The target was a cupin domain-containing protein from Candidatus Kryptonia.

Target sequence: MKLTRWDKSYKPDVEELKNILRSEGMTPYIWMDEPGTYYGNHSHAFDEVRWVVSGKMRYGVNNEEFVLGPGDRLDLPAGTIHWARVEGDEPVVYLCASK

Starting nanobody, numbered sequentially along the chain: QVQLQESGGGLVQPGGSLRLSCTASESIFKRSNMGWYRQISGKERELVARILHGAPIPDYSDSVKGRFTITRDNTKNTVYLQMNSLKRGDTAVYYCNAMYKIGGEPYEIWGQGTQVTVSS

A model of the two together, with the target as the first chain:
Amino acid sequence: MKLTRWDKSYKPDVEELKNILRSEGMTPYIWMDEPGTYYGNHSHAFDEVRWVVSGKMRYGVNNEEFVLGPGDRLDLPAGTIHWARVEGDEPVVYLCASK
Amino acid sequence: QVQLQESGGGLVQPGGSLRLSCTASESIFKRSNMGWYRQISGKERELVARILHGAPIPDYSDSVKGRFTITRDNTKNTVYLQMNSLKRGDTAVYYCNAMYKIGGEPYEIWGQGTQVTVSS
């Protein structure tokens, strides 16, 4: 897996992030999850990317936990078992893509 | 079986307006990003506008931004596309789309399409 933290002084712009994912050969879509949303341990048959625009999402991967905030990107190889939960009391908005 | 019911297409002059409607079942509507795609003759189907489930956050293609407005009415399980300042290049079949997730996997449902023709 690869975790890339946002290192810019400005807030992530959803159109900029979409363009980056498209340049990598992906077709992103936007999604929103409400507080309390939980995706239990699962995996996908494809590589996936999740890129947070606003709010926070907590991930568990290989006995590690970390929180994605605005601009943080997670790349998960196919077959990687993970869980995800909305962090805090605000919705999370993020880009989803796969290859 | 009809899962998405579209209406509102037709013939209009350049500069005119149309409003498209798409109604879904409550179970599909409340869990789905609802939206509109179009297919211009001889081209691939392209996104026009969509609106997130759970929030009135719209997403527009650059070609329609400022002219089209997508809204959702959760009490009627209906999404609307208000199309203003129509141009001849907007002539296409417009398809309603619902995208939802099961177990983190996206699934899509498509309407039958409605023709919009912009011509004098």
């Amino acid at each position: 897996m690869k975790l890339t933290r946002w290192d810019k002084s400005y807030k992530p712009d959803v159109e900029e992030l979409k363009n980056i994912l498209r340049s990598e050969g992906m077709t992103p879509y936007i999604w929103m999850d409400e507080p309390g949303t939980y995706y239990g341990n699962h995996s996908h048959a494809f590589d996936e990317v999740r890129w947070v625009v606003s709010g926070k999402m907590r991930y568990g991967v290989n006995n590690e936990e970390f929180v994605l905030g605005p601009g943080d990107r997670l790349d998960l190889p196919a077959g990687t078992i993970h869980w995800a939960r909305v962090e805090g009391d605000e919705p999370v908005v993020y880009l989803c893509a796969s290859k | 079986q009809v899962q998405l019911q579209e209406s509102g297409g037709g013939l209009v002059q350049p500069g005119g307006s149309l409003r498209l409607s798409c109604t879904a079942s409550e179970s599909i509507f409340k869990r789905s990003n609802m939206g509109w795609y179009r297919q211009i003759s001889g081209k691939e189907r392209e996104l026009v506008a969509r609106i997130l489930h759970g929030a009135p956050i719209p997403d527009y293609s650059d070609s329609v931004k400022g002219r089209f407005t997508i809204t959702r009415d959760n009490t009627k399980n209906t999404v609307y596309l208000q199309m203003n300042s129509l141009k001849r290049g907007d002539t296409a079949v417009y398809y309603c789309n619902a995208m939802y997730k099961i177990g983190g996997e996206p699934y899509e449902i498509w309407g039958q399409g409605t023709q919009v023709t912009v011509s004098s």

Every structure here, and every gain, loss or lack of effect, was computed rather than measured.

The first mutant combined H to K at position 53, in CDR2, with E to H at position 105, in CDR3. Its predicted affinity was about that of the starting template, which was kept. Like the histidine, K53 lay against target W31 and hydrogen-bonded to the backbone of M32. H105 traded the glutamate's hydrogen bond to target H44 for side-chain packing with H42 and H44.

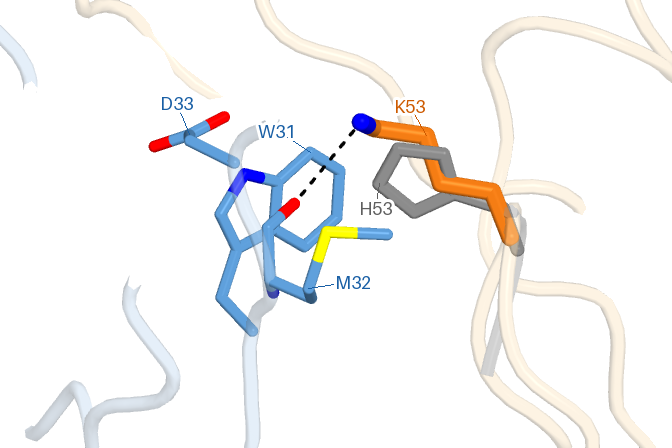
H to K at position 53 near target W31, M32 and D33, with the old side chain gray, the new one orange and target residues blue. Dashes in these pictures mark polar contacts in a single prediction; a bond that most other predictions lack is treated as absent in the text.

Within CDR3, E to H at position 105 with P to A at position 106 increased predicted affinity. H105 rested against target H44 in place of the hydrogen bond, plausibly a favorable meeting of two rings, while A106, like the proline, only grazed target Y29. Neither mutation was tested alone, and both entered the template.

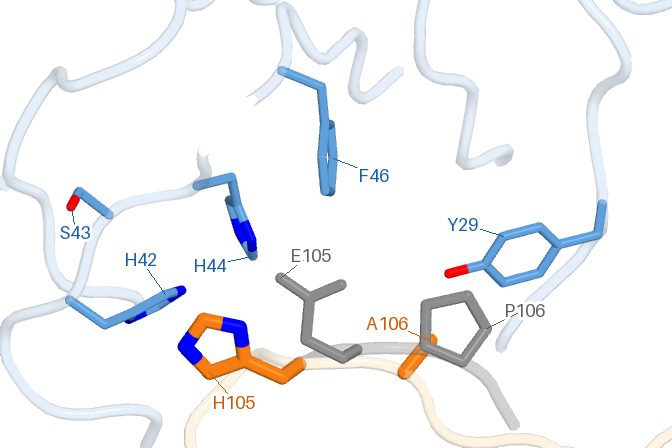
E to H at position 105 and P to A at position 106, near target Y29, H42 and H44.

With H to M at position 53 and M to L at position 99, the binder was expected to bind far less avidly, and no reliable complex emerged. In the template, H53 met target W31 and M32, while M99 in CDR3 lay against Y29 and W31. Methionine lacks histidine's polar groups, which may have mattered, but either mutation could have contributed.

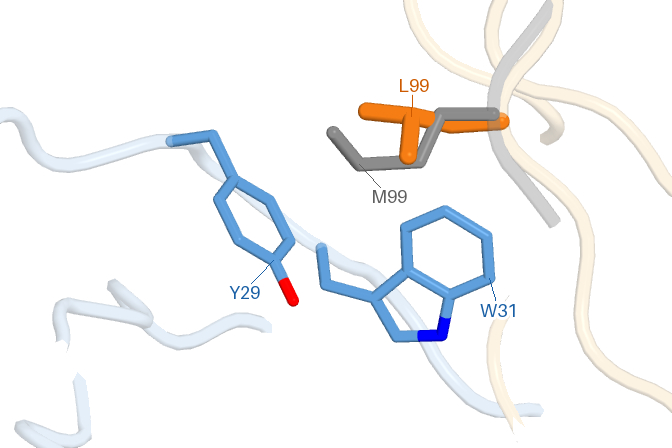
M to L at position 99, overlaid on the template's pose beside target Y29 and W31.

R to M at position 31, in CDR1, together with Y to Q at position 100, in CDR3, disfavored modelled binding. Both positions only brushed target W31 before and after, so the contacts did not explain the loss.

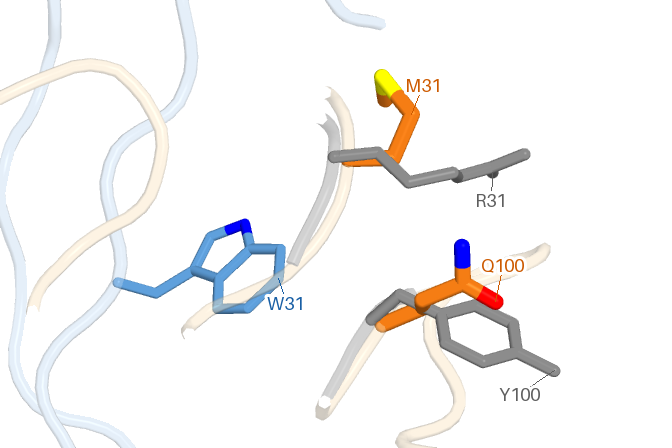
R to M at position 31 and Y to Q at position 100, near target W31.

In the same template, R to Y at position 31 with G to S at position 103 reduced predicted binding. Y31 lost the arginine's faint contact with target W31, and S103 stayed at the fringe of target Y39 and H42. Such small shifts offered little explanation, though serine may have restricted a CDR3 turn that glycine left flexible.

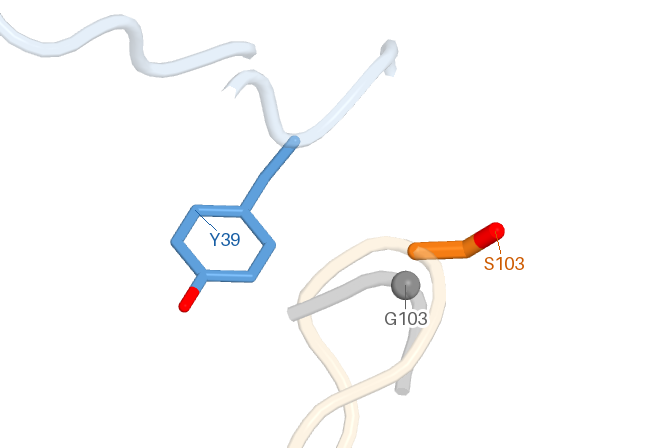
G to S at position 103, near target Y39.

With M to P at position 99 and Y to P at position 100, computed affinity was far lower, and the binder could not be placed with confidence. M99 had covered target Y29 and W31, while Y100 had skimmed W31. Proline restricts the backbone and removes its hydrogen-bond donor, so consecutive prolines probably distorted CDR3.

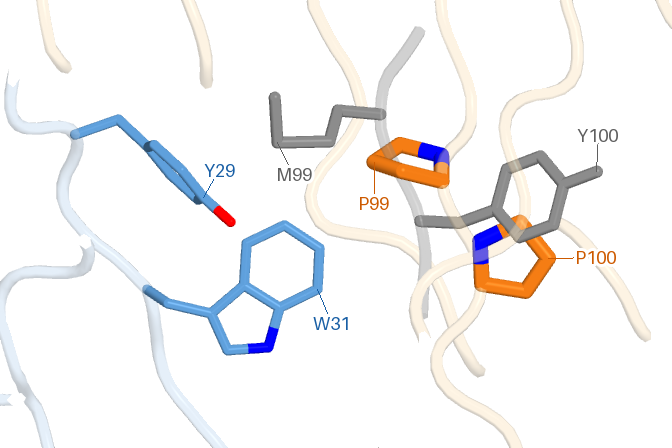
M to P at position 99 and Y to P at position 100, near target Y29 and W31.

Within CDR2, R to K at position 50 with D to K at position 59 sharply decreased predicted affinity and left the binding mode uncertain. Binder R50 had leaned on target Y29. D59 had formed a salt bridge with K18 on a target helix, despite the nearby negative charge of E15. Reversing its charge would have turned that attraction to K18 into repulsion.

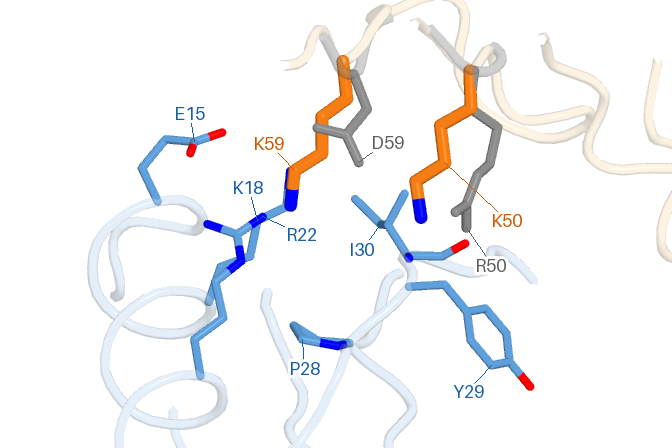
D to K at position 59 and R to K at position 50, overlaid on the template's pose near target E15, K18 and Y29.

Given R to I at position 50 and D to P at position 59, the binder was predicted to bind much less avidly. No dependable structure of the complex resulted. Isoleucine lacks the reach and flat charged tip that may have suited arginine to target Y29, and proline could not form a salt bridge with target K18.

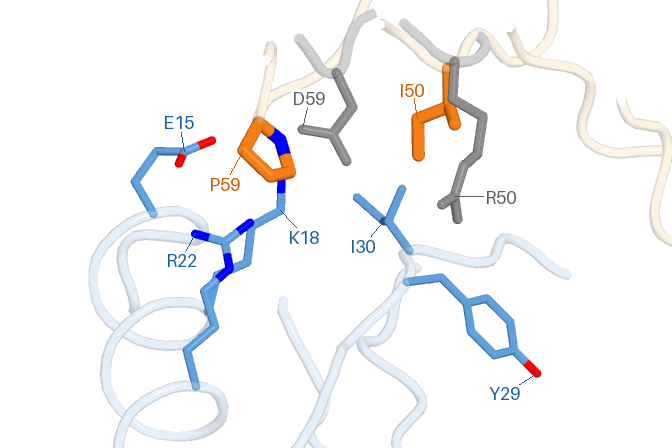
D to P at position 59 and R to I at position 50, overlaid on the template's pose near target E15, K18 and Y29.

D to K at position 59, paired with G to V at position 103, strongly disfavored predicted binding and gave no trustworthy placement. Besides reversing the charge facing target K18, this mutant put a branched side chain where glycine had just reached target Y39 and H42, possibly straining the loop.

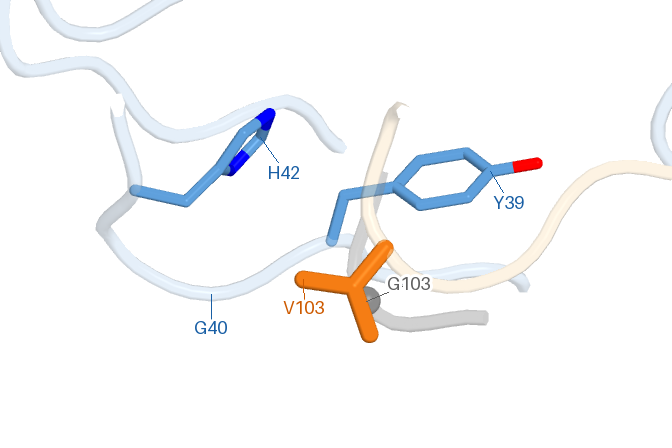
G to V at position 103, near target Y39, G40 and H42.

R to K at position 50 with K to Y at position 101 greatly reduced computed binding, leaving the complex unresolved. Binder R50 had touched target Y29, and K101 in CDR3 had lain among target Y29, W31 and Y39, close to the target's own R50. Tyrosine would have removed that charge repulsion, but a rigid ring may have fitted this aromatic cluster less well than a flexible lysine.

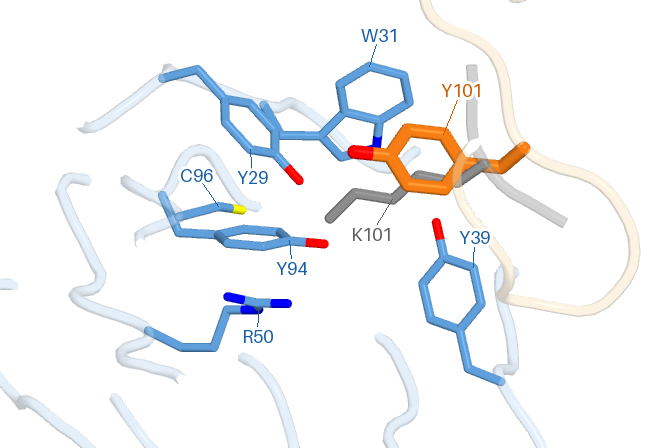
K to Y at position 101, overlaid on the template's pose near target Y29, W31, Y39 and R50.

The mutant with H to K at position 53 and P to K at position 58 had about the same predicted affinity as the template, which stayed unchanged. K53 kept only a glancing contact with target M32, and position 58 remained clear of the target. Binder N33 lost its hydrogen bond to the backbone of target I30, and K101 left target Y29. Binder I57 newly met target V93, perhaps compensating, although binder D62 approached the like-charged target E15.

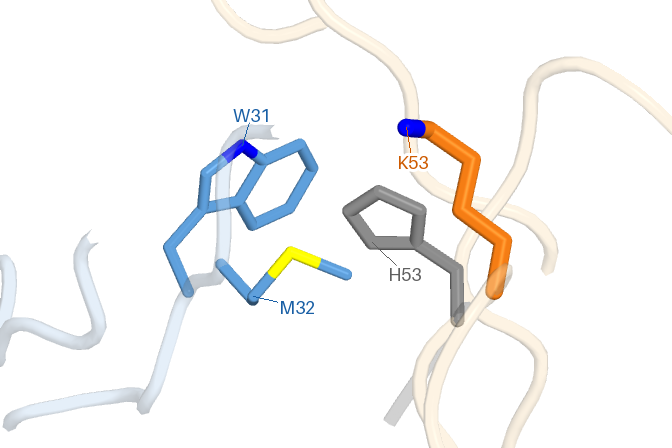
H to K at position 53, near target W31 and M32.

Within the binder, R to D at position 50 with Y to H at position 100 decreased predicted affinity. The short aspartate made no lasting target contact, and binder K101 also slipped off target Y29, while H100 skimmed target W31 as the tyrosine had. Leaving Y29 less covered was a likely cost.

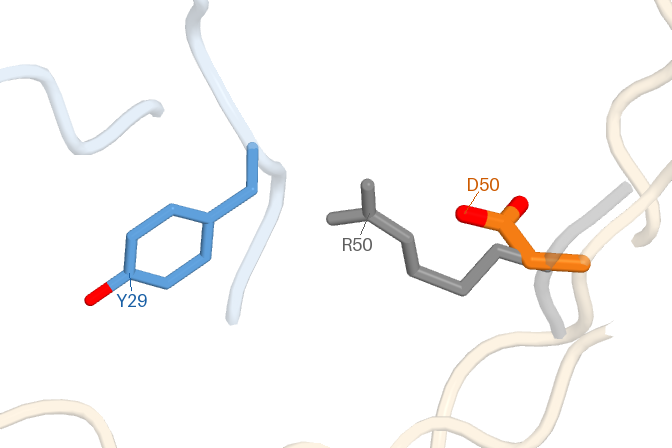
R to D at position 50, near target Y29.

With D to G at position 59 and G to E at position 104, the binder was expected to bind far less avidly. Where glycine had hardly reached the target, E104 nestled against Y39 and H42, hydrogen-bonded to H42 and H44, and formed a salt bridge with target R50, though near the negative E48. Binder A106 gained target Y29, and binder R50 gained target I30 but approached the positive K18. Meanwhile, G59 lost the salt bridge to K18, and binder K101 withdrew from target Y29, Y39 and R50. The new contacts apparently could not make up for the lost ones.

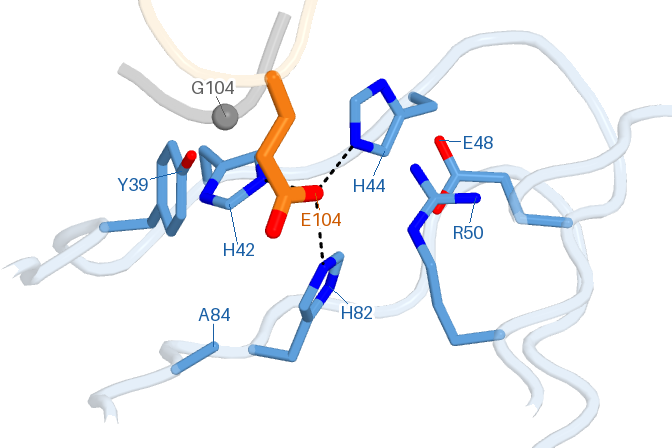
G to E at position 104, near target Y39, H42, H44, E48 and R50.

N to D at position 33, in CDR1, together with D to G at position 59 heavily disfavored modelled binding, and no credible complex formed. N33 had lain against target W31 and hydrogen-bonded to the backbone of I30. Aspartate cannot donate a side-chain hydrogen bond as asparagine does, so that link may have been lost along with the salt bridge to target K18.

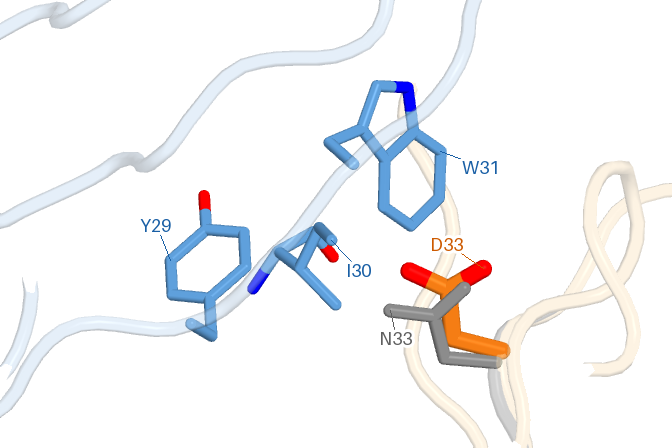
N to D at position 33, overlaid on the template's pose near target Y29, I30 and W31.

In this binder, L to V at position 52, in CDR2, with M to L at position 99 boosted predicted binding, and both joined the template. V52 still met target I30, and L99 still covered target Y29 and W31. The partners were unchanged, so these hydrophobic side chains may simply have fitted the target strand more snugly. Leucine at 99 was evidently acceptable, which pointed to M53, or its pairing with L99, as the earlier problem.

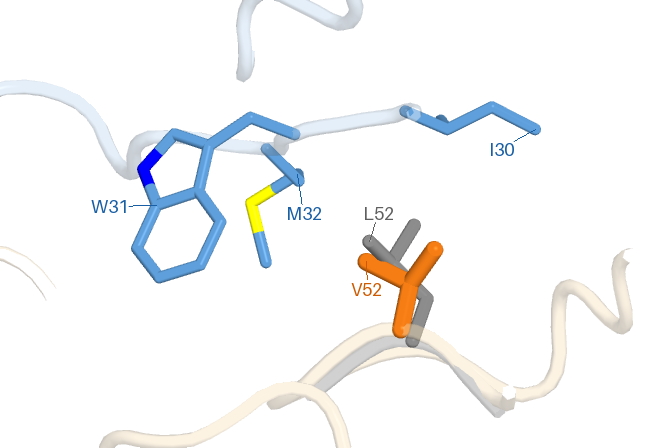
L to V at position 52, near target I30, W31 and M32.

With H to K at position 53 and P to D at position 56, both in CDR2, predicted affinity was higher than the template's, and both were kept. K53 preserved the contact with target W31 and the hydrogen bond to the M32 backbone, while position 56 stayed off the target. The contacts did not explain the gain. Since K53 had appeared in two neutral mutants, D56 or the altered template may have mattered.

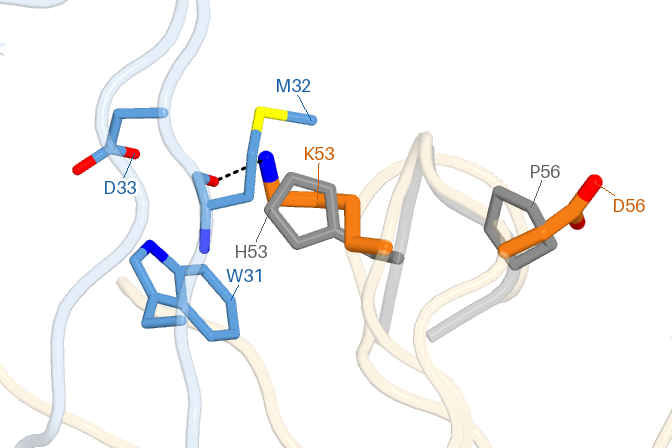
H to K at position 53 and P to D at position 56, near target W31, M32 and D33.

This mutant, carrying V52, K53, D56, L99, H105 and A106, was the best overall, with a confidently modelled interface and far better predicted binding than the starting nanobody.

Final sequence: QVQLQESGGGLVQPGGSLRLSCTASESIFKRSNMGWYRQISGKERELVARIVKGADIPDYSDSVKGRFTITRDNTKNTVYLQMNSLKRGDTAVYYCNALYKIGGHAYEIWGQGTQVTVSS

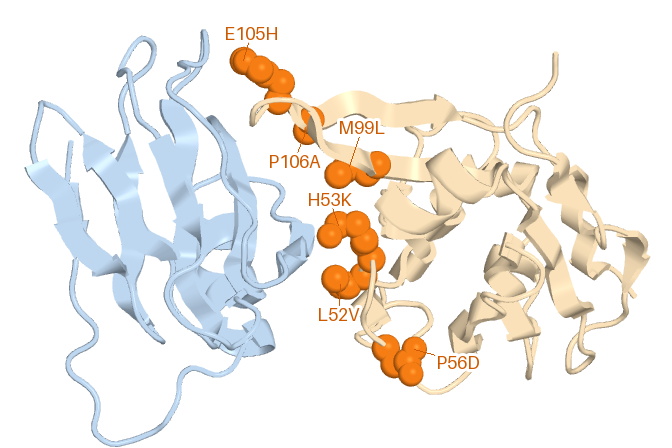
The final complex, with the target pale blue, the binder pale orange and the side chains that differ from the start as orange spheres.

The predictions favored a binder that covered the target strand from Y29 to M32. That meant compact hydrophobic side chains at binder positions 52 and 99, arginine at 50 against Y29, and a flexible lysine at 101 among Y29, W31 and Y39. Asparagine at 33 and lysine or histidine at 53 lay against W31 and hydrogen-bonded to the strand's backbone. Around this core, binder H105 met target H44, I57 met target V93, and D59 and framework K65 formed salt bridges with target K18 and E15, respectively.

The predictions disfavored every mutant that replaced binder D59 or R50, as well as those with prolines at 99 and 100, methionine at 53, aspartate at 33 or tyrosine at 101. Mutants replacing R31, Y100, G103 or G104 also fared worse, despite those residues' faint contacts. Because mutations always came in pairs, these were cautions about combinations. Overall, the models favored keeping the salt bridge to K18 and the cover over Y29 and W31 while making modest changes around them.